Reshaping a minibinder for nuclear transport factor 2

A tryptophan, with its broad double ring, sits on a strand of nuclear transport factor 2 from Branchiostoma. Together with phenylalanines on a nearby helix, it forms a hydrophobic patch bordered by polar and charged side chains.

The target sequence is: MNPQFDQVGRQFVEFYYKVFDENRSGLAPLYRQPSMMTFEGVQLIGAEAIMQKLIALPFQKVQHVVTTVDCQPMLDGGVLVMVVGQLKTDDDPPHGFSQTFVLKNDGSNWFIFSDLFRLVVHSV

The starting binder, 75 residues long, is: SDDDDDDKDFEDFLSYLFKIFSDNGLLDKFNEEELKELRKLIRDAYKKGGPSPENREKIYREAINFLFNAYLKKA

Co-folded model of the target and the binder:
């Protein structure tokens, strides 16, 4: 297990959303062919499909405001990361979101192995 | 000369990338040696692929990957 799991996960979250909110096409090198994204229940496999989804998202301006980050070490040296926060797109009202990542290291470089995204939406 | 124009185009592109990275706080954790390494990576890729928009986008992504892995190693 990676003894730096908490710092690795927190540094990842900071980096990820900085790049996402600035220019999400820059996230391409963080994903690989075996990477899988589940976006609101839709499963996408591979960096190309994942990036096509992110680029096609229907907004021009985006800001993630992270409120909670939880990190856990994995037996293989990976890091499980859970994020909760708010998402503001264009002039729309902000929405709650949760996002879970699994980070893996191939011996030299980190990458996103798993990415699960959910908007937190409740009708009252 | 042609070399001078190419150097200016590259320096403008390099300055543009570093301004984006700096303004977004992506360079805050890096020392001069690491920044020199990043500059070399960008210069080598620019010389190899030239000034096309496609290669500039590729270079941006390569720089992001460099910053990403270096950022996580500073934990």

All structures and outcomes here come from comparing computed predictions, and none is measured. Each variant is built on the baseline, meaning the best design so far.

N24Q lengthens the binder's Asn24, in helix 1, which touches target Lys18 and hydrogen-bonds to its backbone. Judged against the baseline, the predicted hold is neither firmer nor looser. Gln24 leaves Lys18 for target Glu22, and new polar contacts elsewhere may offset the loss. Asn24 stays.

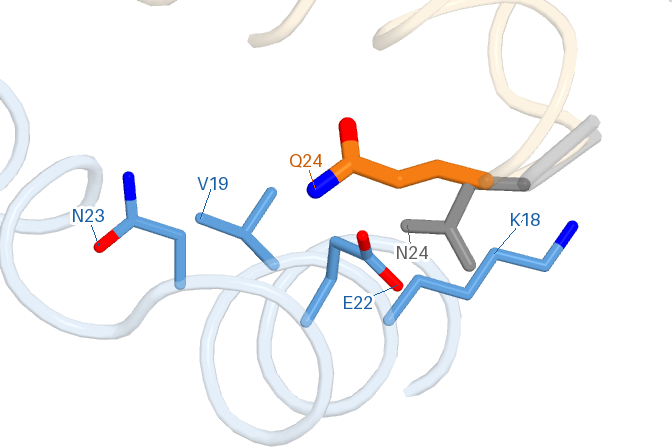
N24Q is shown with the old side chain in gray, the new in orange, and target Lys18, Val19, Glu22 and Asn23 in blue. Throughout, dashed lines are the polar contacts of just the one model drawn; a bond that most other predictions lack is treated as absent in the text.

E57L/L67W alters binder helix 3, where Glu57 hydrogen-bonds to target Ser25 and Leu67 rests against target Phe15. The pair is expected to weaken the complex. Leu57 cannot make that bond, while Trp67 still meets Phe15. Lost polarity or added bulk could be responsible.

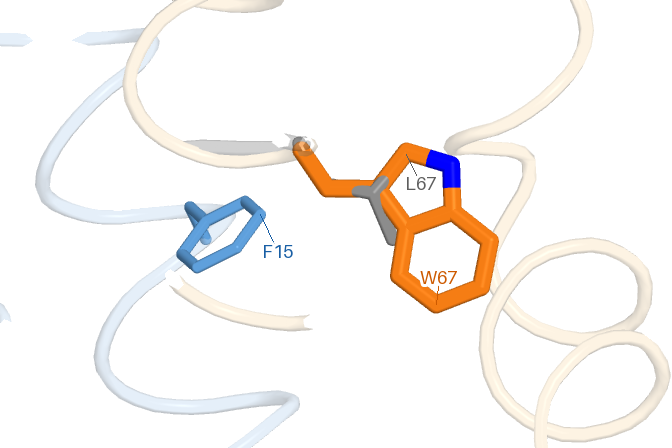
L67W is shown beside target Phe15.

L26E/K29D puts acids in the binder's loop, where Leu26 touches target Phe15 and Lys18, and Lys29 touches target Gln11. With these changes, binding is predicted to weaken greatly. The binder cannot be placed reliably, so its new contacts are unknown. Burying a charge against Phe15 is one plausible cost, but neither change is tested alone.

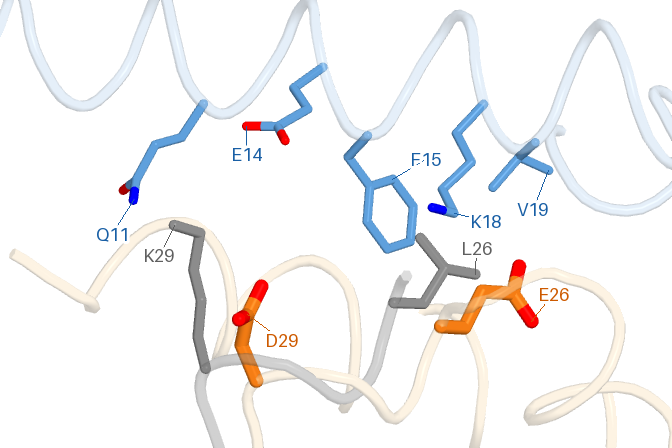
L26E/K29D appears with target Gln11, Glu14, Phe15, Lys18 and Val19.

R61Q/I64E changes helix 3. Binder Arg61 hydrogen-bonds to the backbone of target Ser25 and touches Ala28 and Pro29, while binder Ile64 covers target Phe15 and Val19. The modelled hold is about as firm as the baseline's. Both new side chains meet target Pro29, and Glu64 also reaches target Gly26. The contacts do not explain why losing the hydrophobic packing costs so little. Neither change is kept.

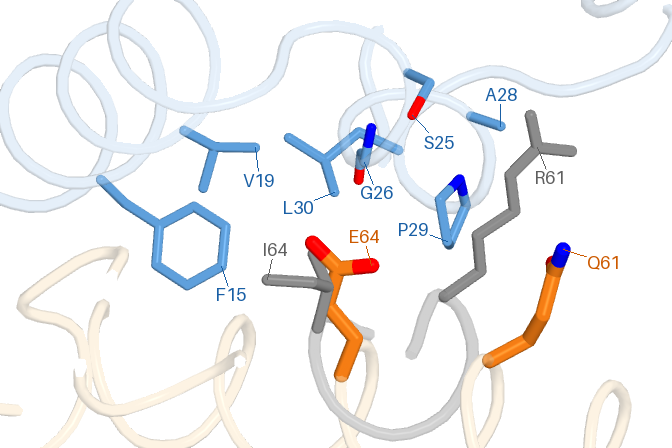
R61Q/I64E is drawn among target residues including Phe15, Val19, Gly26 and Pro29.

I64L replaces that same isoleucine, against target Phe15 and Val19, with its isomer. This change is expected to weaken the complex. Leu64 shifts to target Gly26, and the binder's hydrogen bonds to target Ser25 disappear. Those bonds survive in the Glu64 variant, so leucine's different branching may disturb how the helix sits.

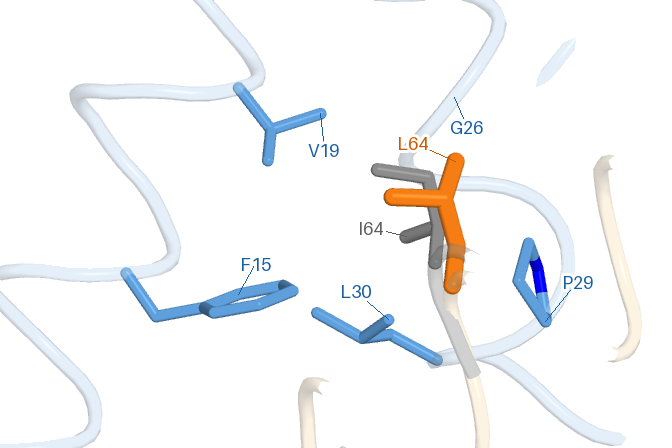
I64L is shown with target Phe15, Val19, Gly26, Pro29 and Leu30.

I20L/L72H changes binder Ile20, which touches target Glu22 from helix 1, and binder Leu72, which nestles among target Val8, Gln11, Phe12 and Trp110 from helix 3. If both are introduced, predicted binding falls sharply. No dependable arrangement of the complex emerges. Polar histidine may suit the hydrophobic patch poorly, though Leu20 could contribute.

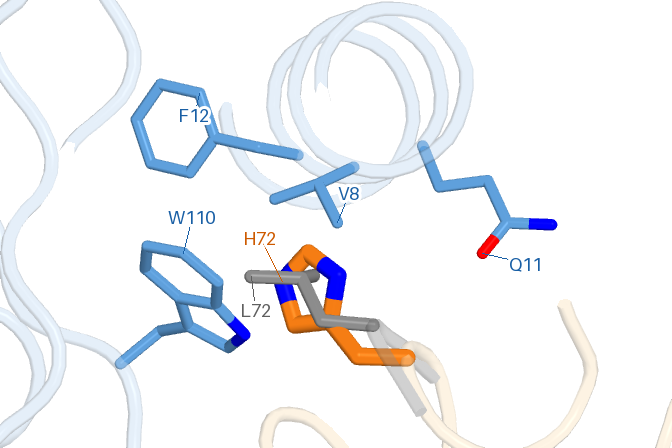
L72H appears with target Val8, Gln11, Phe12 and Trp110.

A75S adds a hydroxyl to the binder's terminal alanine, which lies against target Gln7 and Val8. Compared with the baseline, the computed hold is looser. Ser75 only grazes Gln7, and binder Asn24 loses target Lys18. A plain methyl group probably suits the nonpolar Val8 better.

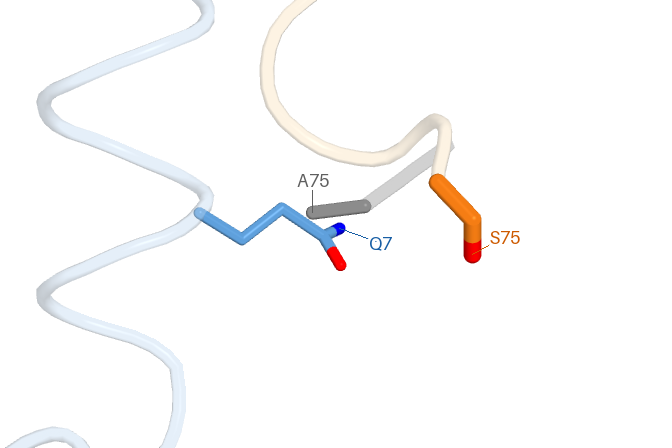
A75S is shown near target Gln7, with the old binder laid onto the new pose.

I20H puts an imidazole ring where binder Ile20 meets target Glu22. It is expected to weaken the complex severely. His20 scarcely reaches target Asn23, and binder Asn24 and Leu26 both lose target Lys18. The rigid ring may fit badly and displace this edge of the interface.

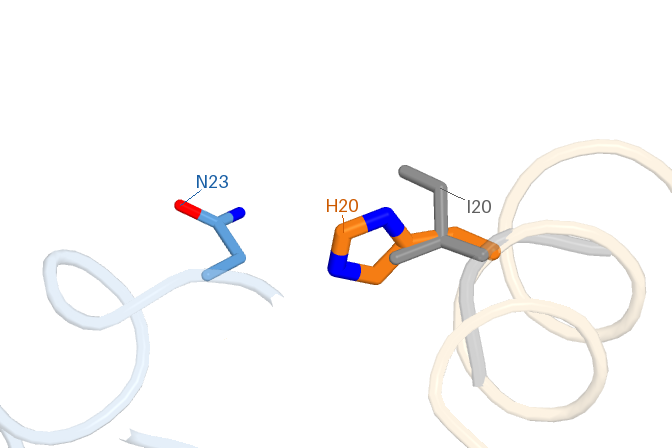
I20H is shown near target Asn23, with the old binder superimposed on the new pose.

I20R instead replaces the isoleucine beside target Glu22 with a long, positive side chain. With this change, binding is predicted to improve. Arg20 forms a salt bridge with Glu22, which binder Asn24 now also touches. Flexible reach and complementary charge likely outweigh the loss of hydrogen bonds to target Ser25. This variant becomes the baseline.

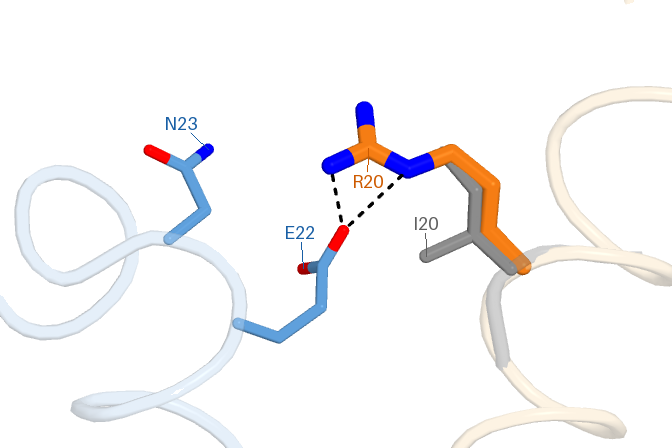
I20R appears with target Glu22 and Asn23.

R61Q removes the charge of binder Arg61, which in this baseline touches only target Pro29. The predicted hold is essentially the same. Gln61 preserves that contact, suggesting that it needs no charge. The baseline stands.

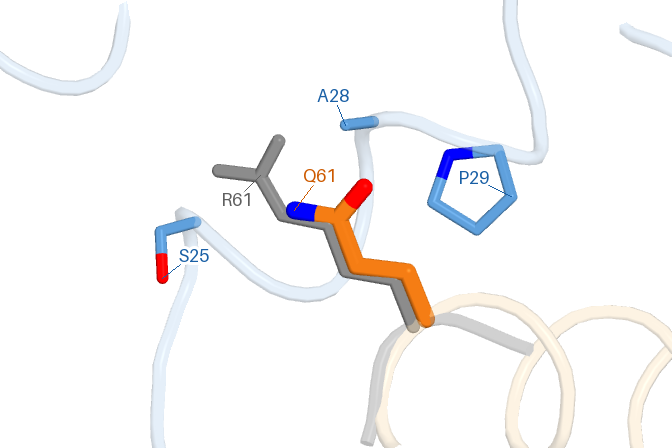
R61Q is drawn with target Ser25, Ala28 and Pro29.

N24Q returns, now with binder Asn24 touching target Glu22 as well as bonding to the backbone of target Lys18. Here it is expected to weaken the complex. Gln24 keeps only Glu22, and binder Arg20 loses its salt bridge. The longer amide may crowd the arginine, which would explain why the same change is harmless alongside Ile20.

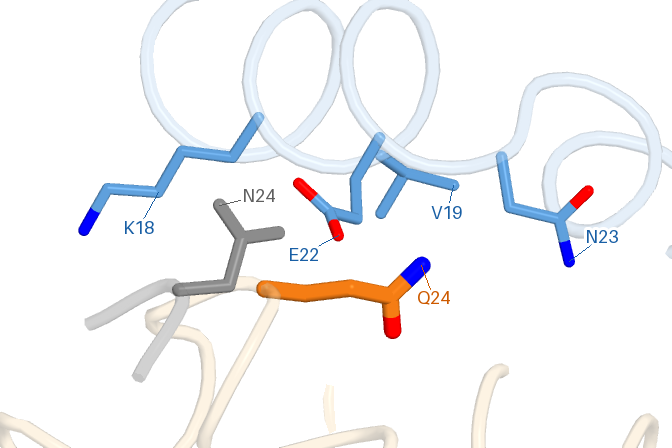
N24Q appears with target Lys18, Val19, Glu22 and Asn23.

N69Q/L72M alters the end of helix 3. Binder Asn69 hydrogen-bonds to target Asn109 and the backbone of Trp110, while binder Leu72 contacts target Val8, Gln11, Phe12 and Trp110. When both changes are introduced, modelled binding improves. Gln69 keeps the backbone bond but merely touches Asn109, Met72 retains the hydrophobic partners without Gln11, and binder Lys29 gains a salt bridge with target Glu14. Flexible methionine may fit the patch more comfortably, but neither change can be credited alone. Both join the baseline.

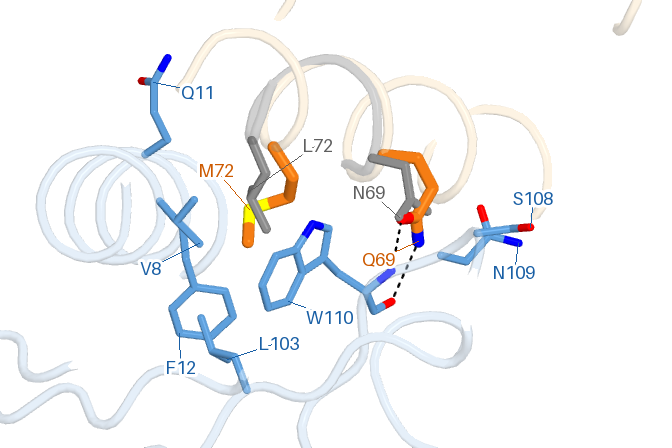
N69Q/L72M is shown among target residues including Val8, Phe12, Asn109 and Trp110.

Y16R/D28E changes binder Tyr16 in helix 1 and Asp28 in the loop, neither in steady contact with the target. Against the new baseline, the computed hold is neither firmer nor looser. Arg16 still finds no steady partner. Glu28 pairs with target Lys18 but approaches target Glu14, so attraction and repulsion may cancel. The pair is not carried forward.

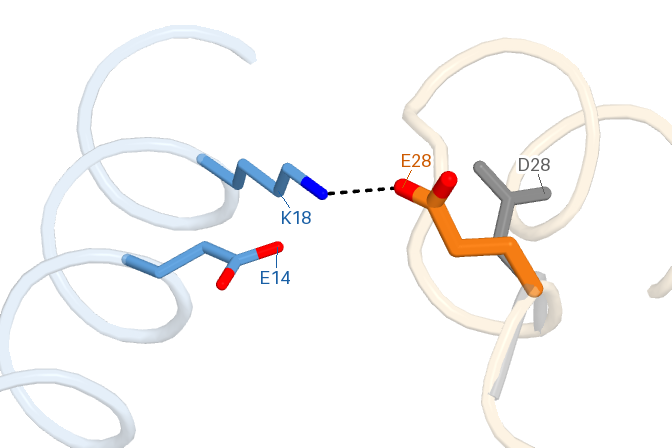
D28E is drawn with target Glu14 and Lys18.

N65G removes the side chain of binder Asn65, which leans on target Pro29 from helix 3. It is expected to leave the complex about as stable. Gly65 hardly reaches Pro29 and binder Arg61 loses it, while binder Glu57 regains its bond to target Ser25, perhaps in compensation. Asn65 stays.

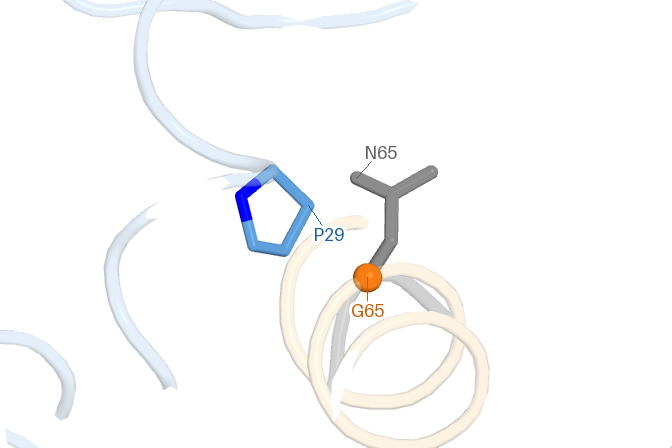
N65G is shown beside target Pro29.

R61Q is tried on this baseline, where binder Arg61 again bonds to the backbone of target Ser25 and touches Ala28 and Pro29. With the change, predicted binding stays about the same. Gln61 loses Ala28 but keeps the rest, so an amide apparently serves much the same purpose. Arg61 is retained.

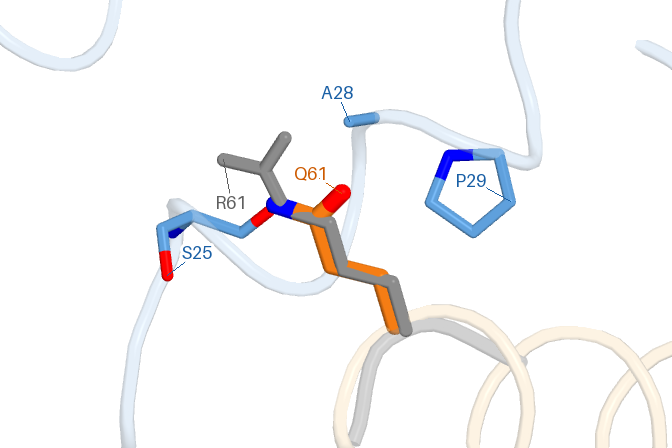
R61Q appears with target Ser25, Ala28 and Pro29.

I64P places proline in helix 3, where binder Ile64 now touches target Phe15, Val19 and Pro29. Judged against the baseline, the predicted hold is far looser. Pro64 meets only target Gly26, and binder Asn24 loses target Lys18. Since the Glu64 variant tolerates leaving Phe15 and Val19, the likelier cause is helix distortion: proline lacks the backbone hydrogen that helical bonding needs.

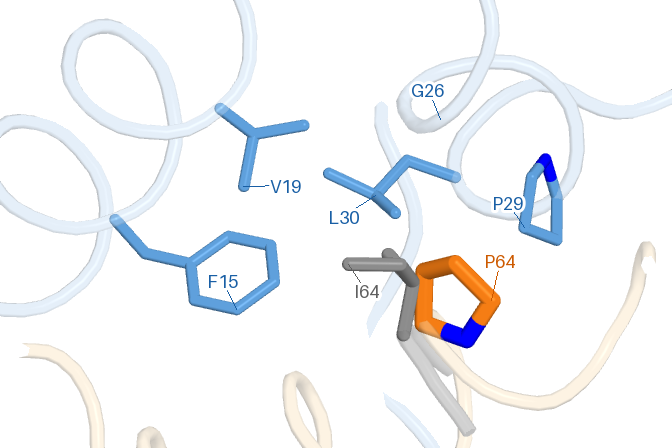
I64P is drawn with target Phe15, Val19, Gly26, Pro29 and Leu30.

The best design overall carries I20R/N69Q/L72M and is predicted to bind far better than the start. Its sequence is: SDDDDDDKDFEDFLSYLFKRFSDNGLLDKFNEEELKELRKLIRDAYKKGGPSPENREKIYREAINFLFQAYMKKA

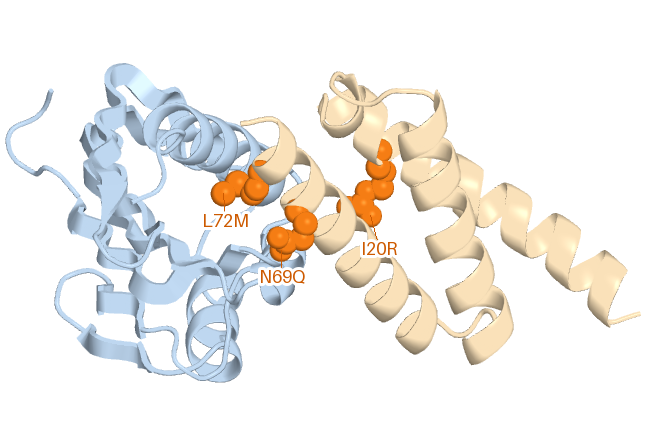
The whole final complex shows the target in pale blue and the binder in pale orange, with side chains that differ from the start as orange spheres.

For this target, the predictions favor a hydrophobic face on binder helix 3, edged with polar contacts. Binder Ile64, Leu67, Phe68 and Tyr71 gather around target Phe15, while binder Phe68 and Met72 cover target Phe12 and Trp110. The roles of Phe68 and Tyr71 rest on modelled contacts alone, since neither is varied. Met72 is favored together with Gln69, whose amide reaches the target's Trp110 backbone.

At the edges, the predictions favor arginine at binder position 20 opposite target Glu22, the short amide of Asn24 beside it, and alanine at position 75 against target Val8. Binder Leu26 adds nonpolar packing, while positions 61 and 65 tolerate the substitutions tried. The changes to avoid are histidine at 20, glutamine at 24 alongside Arg20, leucine or proline at 64, and serine at 75, along with the pairs L26E/K29D, I20L/L72H and E57L/L67W.